# Designing a nanobody against a COQ10 START domain protein

A phenylalanine sits in a loop between two strands of the target, a large aromatic side chain just ahead of an arginine and a pair of glycines. The target is a coenzyme Q-binding protein COQ10 START domain-containing protein from Actinomycetes, possibly a single domain of it, and the binder is a 113-residue nanobody.

Target sequence: MTTRVLKVTVPATAAEVIERLADQTAFPSYAEDILSVSADGDAAGAEDGSGGGDGRQAWVLAFRGGTAGWVQDVRRTGPAGEGPHRIAFEQVSGDFQELKGSWTSTDVPGGGSEVAFEISYRTSVPHLAGAIDSAVGHVLVRSAHQVVSAVAGGPVRVTDGHYYLGDPTEHLRQS

Starting nanobody: QVQLQESGGGLVQAGGSLRLSCAASGNIFSTRSMGWYRQAPGKEREFVAAISFDGITKYADSVKGRFTISRDNAKNTVYLQMNSLKPEDTAVYYCASGFGAYWGQGTQVTVSS

Here is the predicted structure of the unmutated complex.
Amino acid sequence: MTTRVLKVTVPATAAEVIERLADQTAFPSYAEDILSVSADGDAAGAEDGSGGGDGRQAWVLAFRGGTAGWVQDVRRTGPAGEGPHRIAFEQVSGDFQELKGSWTSTDVPGGGSEVAFEISYRTSVPHLAGAIDSAVGHVLVRSAHQVVSAVAGGPVRVTDGHYYLGDPTEHLRQS
Amino acid sequence: QVQLQESGGGLVQAGGSLRLSCAASGNIFSTRSMGWYRQAPGKEREFVAAISFDGITKYADSVKGRFTISRDNAKNTVYLQMNSLKPEDTAVYYCASGFGAYWGQGTQVTVSS
Repeated sequence: MTTRVLKVTVPATAAEVIERLADQTAFPSYAEDILSVSADGDAAGAEDGSGGGDGRQAWVLAFRGGTAGWVQDVRRTGPAGEGPHRIAFEQVSGDFQELKGSWTSTDVPGGGSEVAFEISYRTSVPHLAGAIDSAVGHVLVRSAHQVVSAVAGGPVRVTDGHYYLGDPTEHLRQS
Repeated sequence: QVQLQESGGGLVQAGGSLRLSCAASGNIFSTRSMGWYRQAPGKEREFVAAISFDGITKYADSVKGRFTISRDNAKNTVYLQMNSLKPEDTAVYYCASGFGAYWGQGTQVTVSS
């Protein structure tokens, strides 16, 4: 199980950021490696009529040497005005063996907010997992950075996760 | 257990066409993305094309407009239609599942001038 984190500070409030992140079907316009995010008509509970931000989505992600496709459940939690705003997601079927994560946004003293992206995943059989997990992790964190930069309302400052924003092959050349 | 078997490679003149097939064992094909990769002598393996389980496609710039990836989930098969072939398309072509977790043995494509 591989866990990756990106934390940034942004000028927008926590509520503003979470509202902008709630429409994940917009993410392909923000991040070059997010090829598609679409609502699953059957997964949205077509007869339920309950509404809200929760749903099921089909994703396609590109990375060097391949792609990944999956379906995930998305659940928005945390009340408006109370506690951290959170969007949680978990794969129900697809190319990952396991995938789960969240976006969290919290107001900071002095204005703006801290946005945290966390993802935990397992990509393949154990004997091949290490290098693939690393390459996918760099794409996931870079994509998250592109998404949050698009919804920030201004300058973004990275406070955690810098390692994953660099060229993933640079470490291999240093041996 | 997933196994991938490519077929359809061969020798063709420049400007010609070939269609590659990749048959996958098991019923998990419909939930996985599939891709084509190639490796020319003395070069690193490179991405050619991919297709998601629901039909979204992506292509390398060098093959856009010439190659078409497709899938038939009922037959557990992915295809690569290669048109307007050039000598630089000469390579061993590999089929792979998402993340490259499963690879075929490869099929040779040779494009002569």

All structures and binding outcomes here are predicted by computation, and none is measured. Numbering runs sequentially along each chain, without an antibody scheme. Every swap is made in the nanobody, on the best design so far, called the reference.

## 1. Ser52Met and Phe99Arg

Ser52 lies in CDR2 and Phe99 in CDR3. The starting design cannot be placed reliably on the target, so neither has assignable contacts. The predicted interaction between the target and this variant suffers. Its placement is also uncertain, leaving no contacts to explain the result, and the start remains the reference.

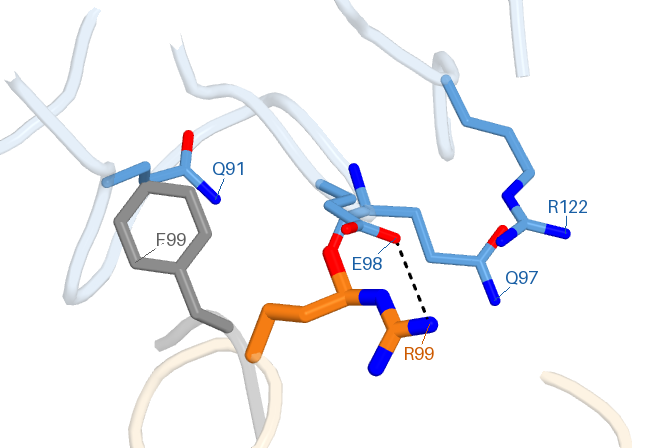
Phe99Arg near target Gln91, Gln97, Glu98 and Arg122, with the old binder laid onto the new pose (old side chain gray, new one orange, target residues blue). In every panel, a dashed line is a polar contact in that particular model; the text follows the consensus of the predictions, so the two can differ.

## 2. Phe99Leu

This swap trades the CDR3 ring, still without defined partners, for a smaller, branched hydrocarbon. For the binder carrying Phe99Leu, the modelled association is favored over the reference.

A well-defined complex appears, with Leu99 against target Phe63, Ala68, Asp95, Phe96 and Ile132. This largely nonpolar patch probably accommodates leucine better than a broad, rigid ring. The swap is kept.

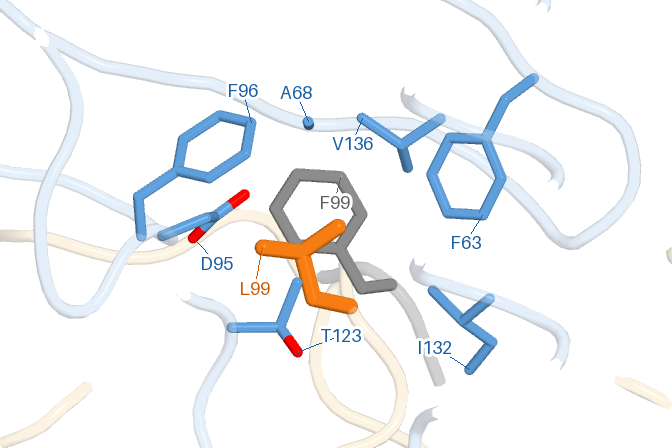
Phe99Leu among target Phe63, Ala68, Asp95, Phe96 and Ile132.

## 3. Gly98Phe

Gly98, next door in CDR3, only grazes target Thr67 and Asp95. Gly98Phe greatly weakens predicted binding and is dropped. The nanobody no longer docks convincingly, perhaps because the loop, as it stands, cannot make room for the ring.

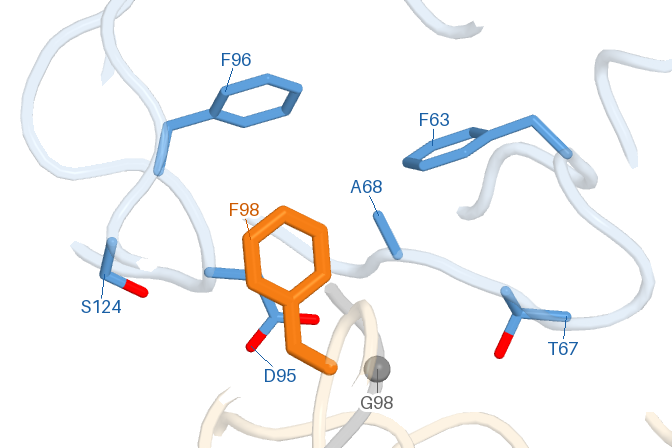
Gly98Phe beside target Phe63, Thr67, Ala68 and Asp95.

## 4. Arg32His and Gly98Phe

The same swap is paired with one in CDR1, where Arg32 hydrogen-bonds to the backbone of target Asp95. Here the pair sharply lowers computed binding, and the reference stands. No reliable complex forms. Since Gly98Phe does this alone, we learn little about His32.

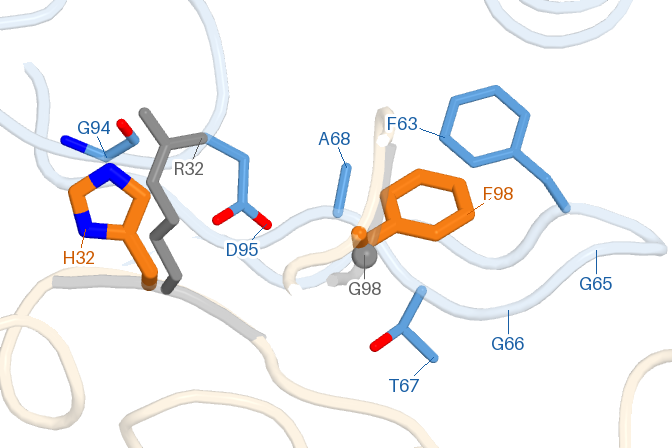
Gly98Phe and Arg32His with target Phe63, Thr67, Gly94 and Asp95.

## 5. Gly98Phe and Ala101Gly

Now the ring at 98 comes with the removal of a methyl group from CDR3 Ala101, which brushes target Ser124. The predicted interaction benefits greatly, and both swaps enter the reference.

Phe98 rests on target Phe63 and Ile132, while Gly101 still skims target Ser124. Binder Ser33 gains hydrogen bonds to the backbone and side chain of target Thr67. Binder Ala50 shifts from target Thr67 to Gly66, and binder Lys58 leaves target Leu35 and Thr67.

Only Ala101Gly separates this variant from trial 3. Glycine plausibly gives CDR3 the room or flexibility to seat the ring, although its effect without Phe98 is untested.

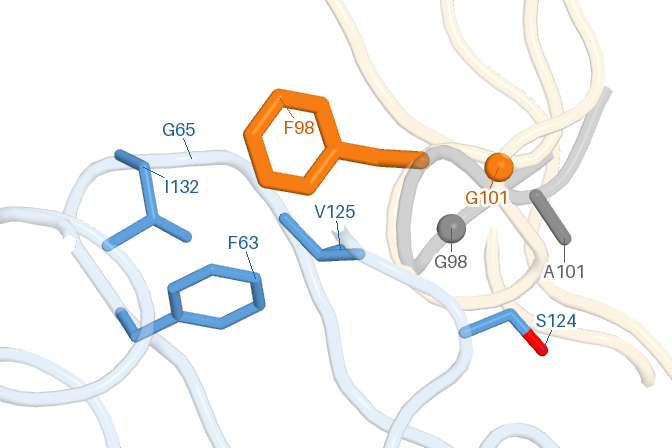
Gly98Phe and Ala101Gly near target Phe63, Ser124 and Ile132, with the old binder laid onto the new pose.

## 6. Ser33Asp and Asp54Glu

Ser33 in CDR1 hydrogen-bonds with target Thr67 and Asp95, while Asp54 in CDR2 just reaches target Ala58 and Val60. Association is predicted to be strongly disfavored relative to the reference, so neither swap is kept.

The complex loses its definition. A carboxylate at 33 would remove a hydroxyl donor and put negative charge beside target Asp95. That is a likely cause, but Glu54 may contribute.

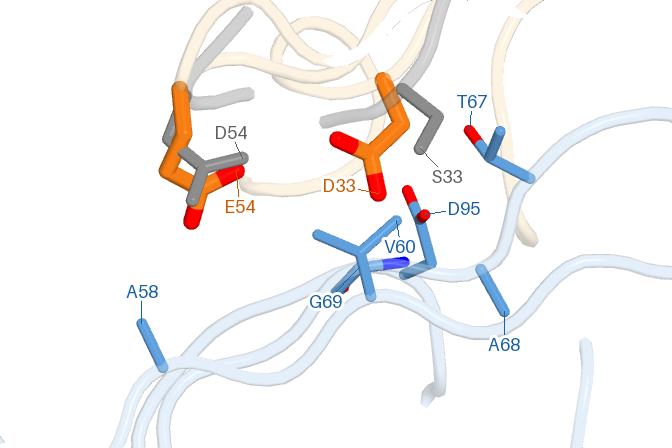
Ser33Asp and Asp54Glu near target Val60, Thr67 and Asp95, with the variant laid onto the earlier design's pose.

## 7. Leu99Phe

Leu99 now lies against target Phe63, Ala68, Asp95 and Thr123, and its backbone hydrogen-bonds to that of target Ser124. Restoring phenylalanine severely weakens modelled binding, and leucine stays. As in the starting design, placement is uncertain, suggesting that shape matters here as well as hydrophobicity.

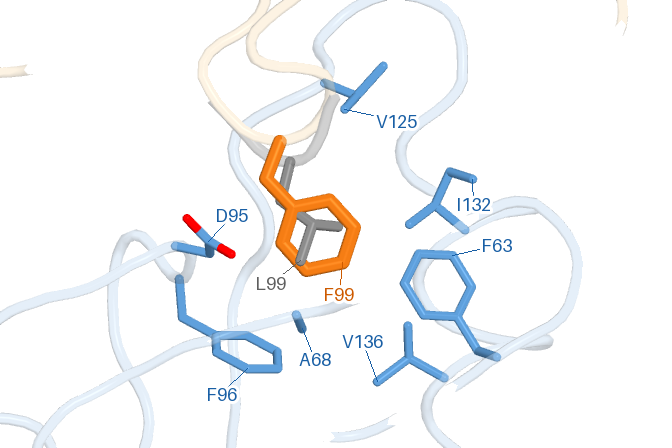
Leu99Phe among target Phe63, Ala68, Asp95 and Phe96.

## 8. Phe98Val and Leu99Ile

Phe98 covers target Phe63 and Ile132, and Leu99 fills the adjoining patch. Here two beta-branched replacements keep predicted binding about steady, and the reference is unchanged.

Val98 retains target Ile132 but loses Phe63. Ile99 preserves leucine's contacts and adds target Phe96. Both positions seem to accept some nonpolar variation, though a gain could be masking a loss.

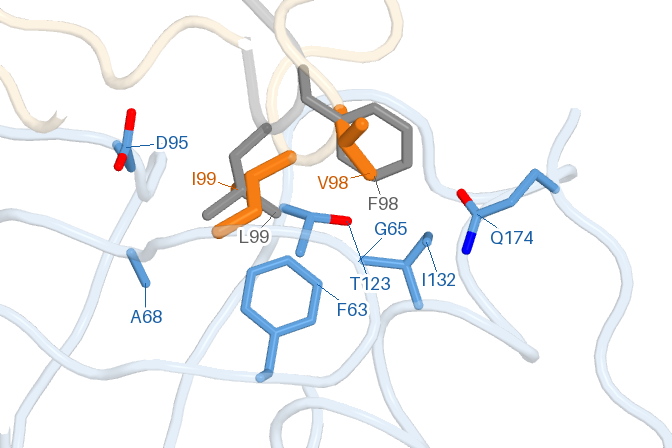
Phe98Val and Leu99Ile with target Phe63, Ala68, Thr123 and Ile132.

## 9. Asp54Thr and Leu99Gln

Asp54 is at the fringe, by target Ala58 and Val60, whereas Leu99 is seated against target Phe63 and Ala68. The computed interaction suffers badly, and the variant is discarded. It has no dependable docking position. A polar amide in leucine's greasy site is a reasonable suspect, but the swaps are not separated.

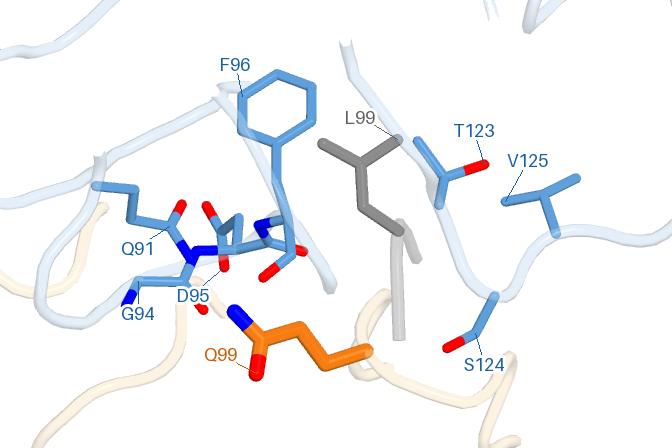
Leu99Gln near target Asp95, Phe96, Thr123 and Ser124, with the variant laid onto the earlier design's pose.

## 10. Asp54Asn

This swap neutralizes Asp54 with little change in size, at its light contact with target Ala58 and Val60. Predicted association is favored over the reference, and Asn54 is carried forward.

The contacts remain just as slight and do not explain the gain. A neutral amide may be easier to hold near nonpolar side chains than a charge.

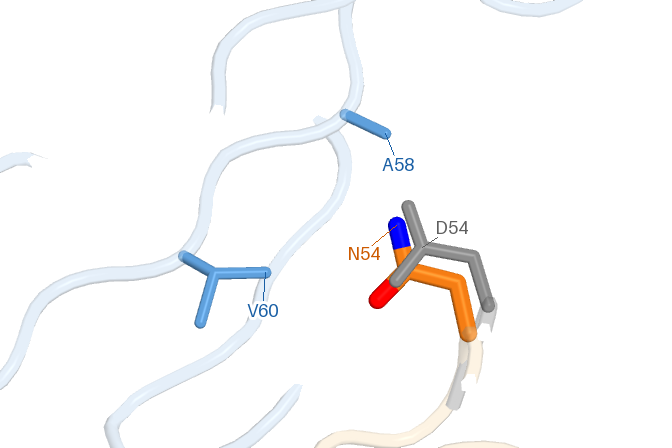
Asp54Asn beside target Ala58 and Val60.

## 11. Phe98Gln

In the new reference, Phe98 lies against target Phe63, Gly65 and Ile132. Phe98Gln greatly weakens expected binding and is rejected.

Gln98 turns to target Thr67, touching it and hydrogen-bonding to its backbone. Binder Arg32 gains a hydrogen bond to the backbone of target Gly94, while binder Lys58 loses target Gly66. The new polar bonds apparently cannot repay the lost hydrophobic packing.

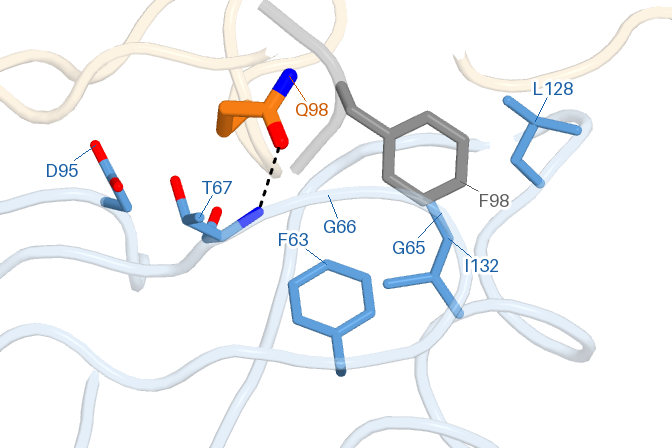
Phe98Gln with target Phe63, Gly65, Thr67 and Ile132.

## 12. Arg32His and Lys58Tyr

Arg32 now only brushes target Asp95. Lys58 in CDR2 lies along target Ala62 and Gly66 and hydrogen-bonds to the backbone of target Phe63. Here the swaps lower predicted binding, so the reference holds.

His32 skims target Gly94 and Asp95. Tyr58 contacts target Leu35, Ala62, Gly66 and Thr67, and binder Ala50 regains target Thr67. Lysine's hydrogen bond is gone, however, and that may outweigh the added packing.

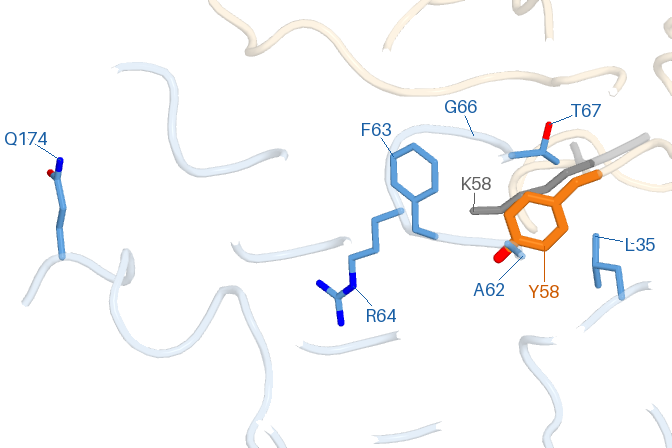
Lys58Tyr among target Leu35, Ala62, Phe63, Gly66 and Thr67.

## 13. Gly100Thr

Gly100 in CDR3 makes glancing contact with target Ser124. The modelled interaction is essentially unaffected, and the swap is not adopted. Thr100 grazes target Asp95, Ser124 and Val125, and binder Arg32 gains a hydrogen bond to the backbone of target Gly94. The threonine probably buries too little to matter.

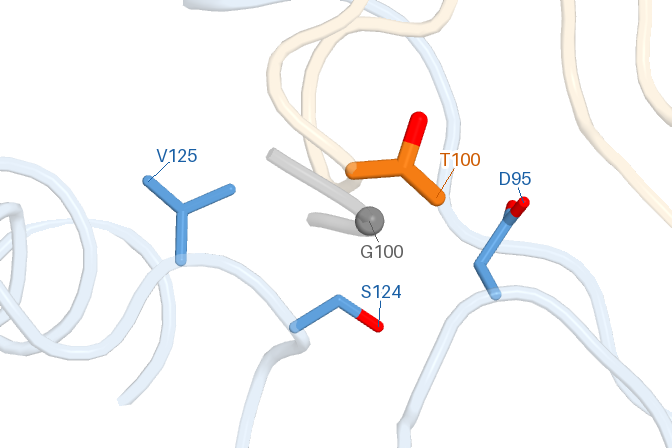
Gly100Thr beside target Asp95, Ser124 and Val125.

## 14. Leu99His

Leu99 nestles against target Phe63, Ala68 and Asp95, its backbone bonded to target Ser124. With histidine, computed association is strongly disfavored, and leucine is retained.

His99 gives up these interactions for a hydrogen bond to the backbone of target Asp95. Binder Phe98 moves from target Gly65 and Ile132 to Ala68 and Asp95, and binder Lys58 from target Gly66 to Thr67. A polar ring seems to fit poorly, unsettling the wider interface.

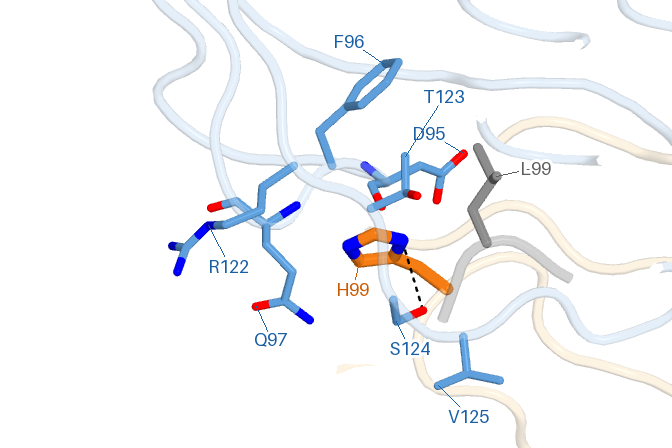
Leu99His near target Asp95, Phe96, Thr123 and Ser124.

## 15. Phe98Tyr

This swap adds a hydroxyl to the ring that meets target Phe63, Gly65 and Ile132. Phe98Tyr has no appreciable effect on predicted binding, and phenylalanine stays. Tyr98 keeps the same partners, which suggests that the ring does the work.

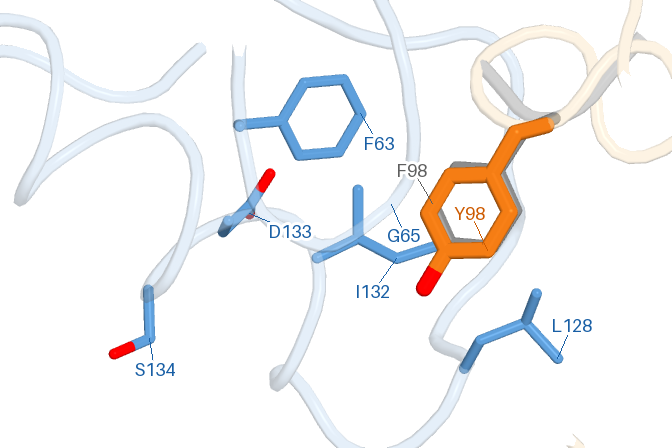
Phe98Tyr with target Phe63, Gly65 and Ile132.

## 16. Arg32His and Gly100Thr

Arg32 and Gly100 lightly touch target Asp95 and Ser124, respectively. Here the swaps keep modelled binding about level, and neither is adopted.

His32 leans on target Gly94 and hydrogen-bonds to its backbone, while Thr100 repeats its light contacts from trial 13. Histidine thus appears tolerated, pointing to Lys58Tyr as the likelier problem in trial 12.

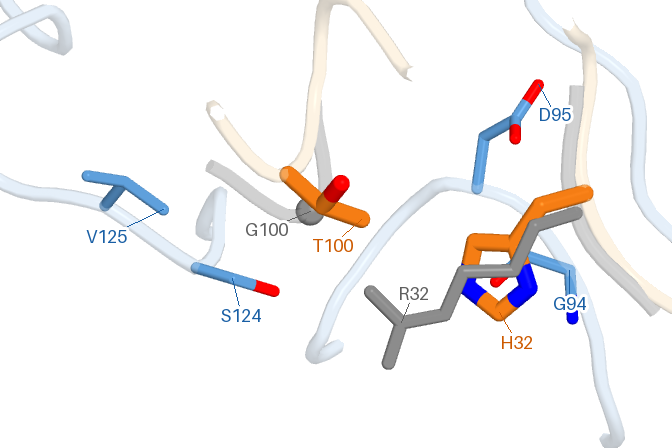
Arg32His and Gly100Thr with target Gly94, Asp95, Ser124 and Val125.

## What this target wants

The best design comes from trial 10 and carries Asp54Asn, Gly98Phe, Phe99Leu and Ala101Gly. It is predicted to bind far better than the start, with a confidently modelled interface.

Final nanobody: QVQLQESGGGLVQAGGSLRLSCAASGNIFSTRSMGWYRQAPGKEREFVAAISFNGITKYADSVKGRFTISRDNAKNTVYLQMNSLKPEDTAVYYCASFLGGYWGQGTQVTVSS

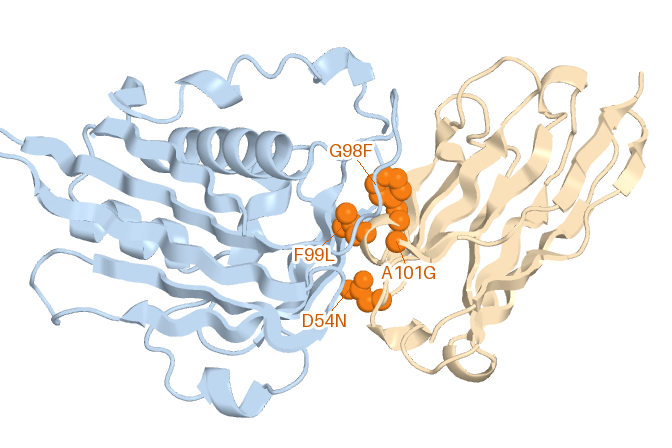
The final complex, with the target pale blue, the binder pale orange and side chains that differ from the start as orange spheres.

The predictions favor a hydrophobic CDR3 pair against target Phe63. Binder position 99 prefers a branched aliphatic side chain: leucine, or isoleucine as tested alongside Val98. Position 98 takes phenylalanine or tyrosine, or valine in that pairing, all reaching target Ile132. Phe98 is favored only with glycine at 101.

Around this core, the models favor keeping binder Ser33, bonded to target Thr67 and Asp95, and binder Lys58, bonded to the target Phe63 backbone. Asparagine is preferred to aspartate at binder position 54, while positions 32 and 100 allow some latitude.

Other contacts are never tested individually. In CDR2, Phe53 covers target Gly69, Trp70 and Val71, Ile56 meets target Leu35, Ser36 and Val60, and Ser52 also touches that valine. Binder Phe47 and Ala50 rest on target Gly66, and framework Tyr37 hydrogen-bonds to the backbone of target Gly65.

In the binder, the predictions argue against aromatic or polar side chains at 99, glutamine at 98, and Phe98 combined with Ala101. Less certainly, because the evidence comes from paired swaps, they also discourage aspartate at 33 and tyrosine at 58.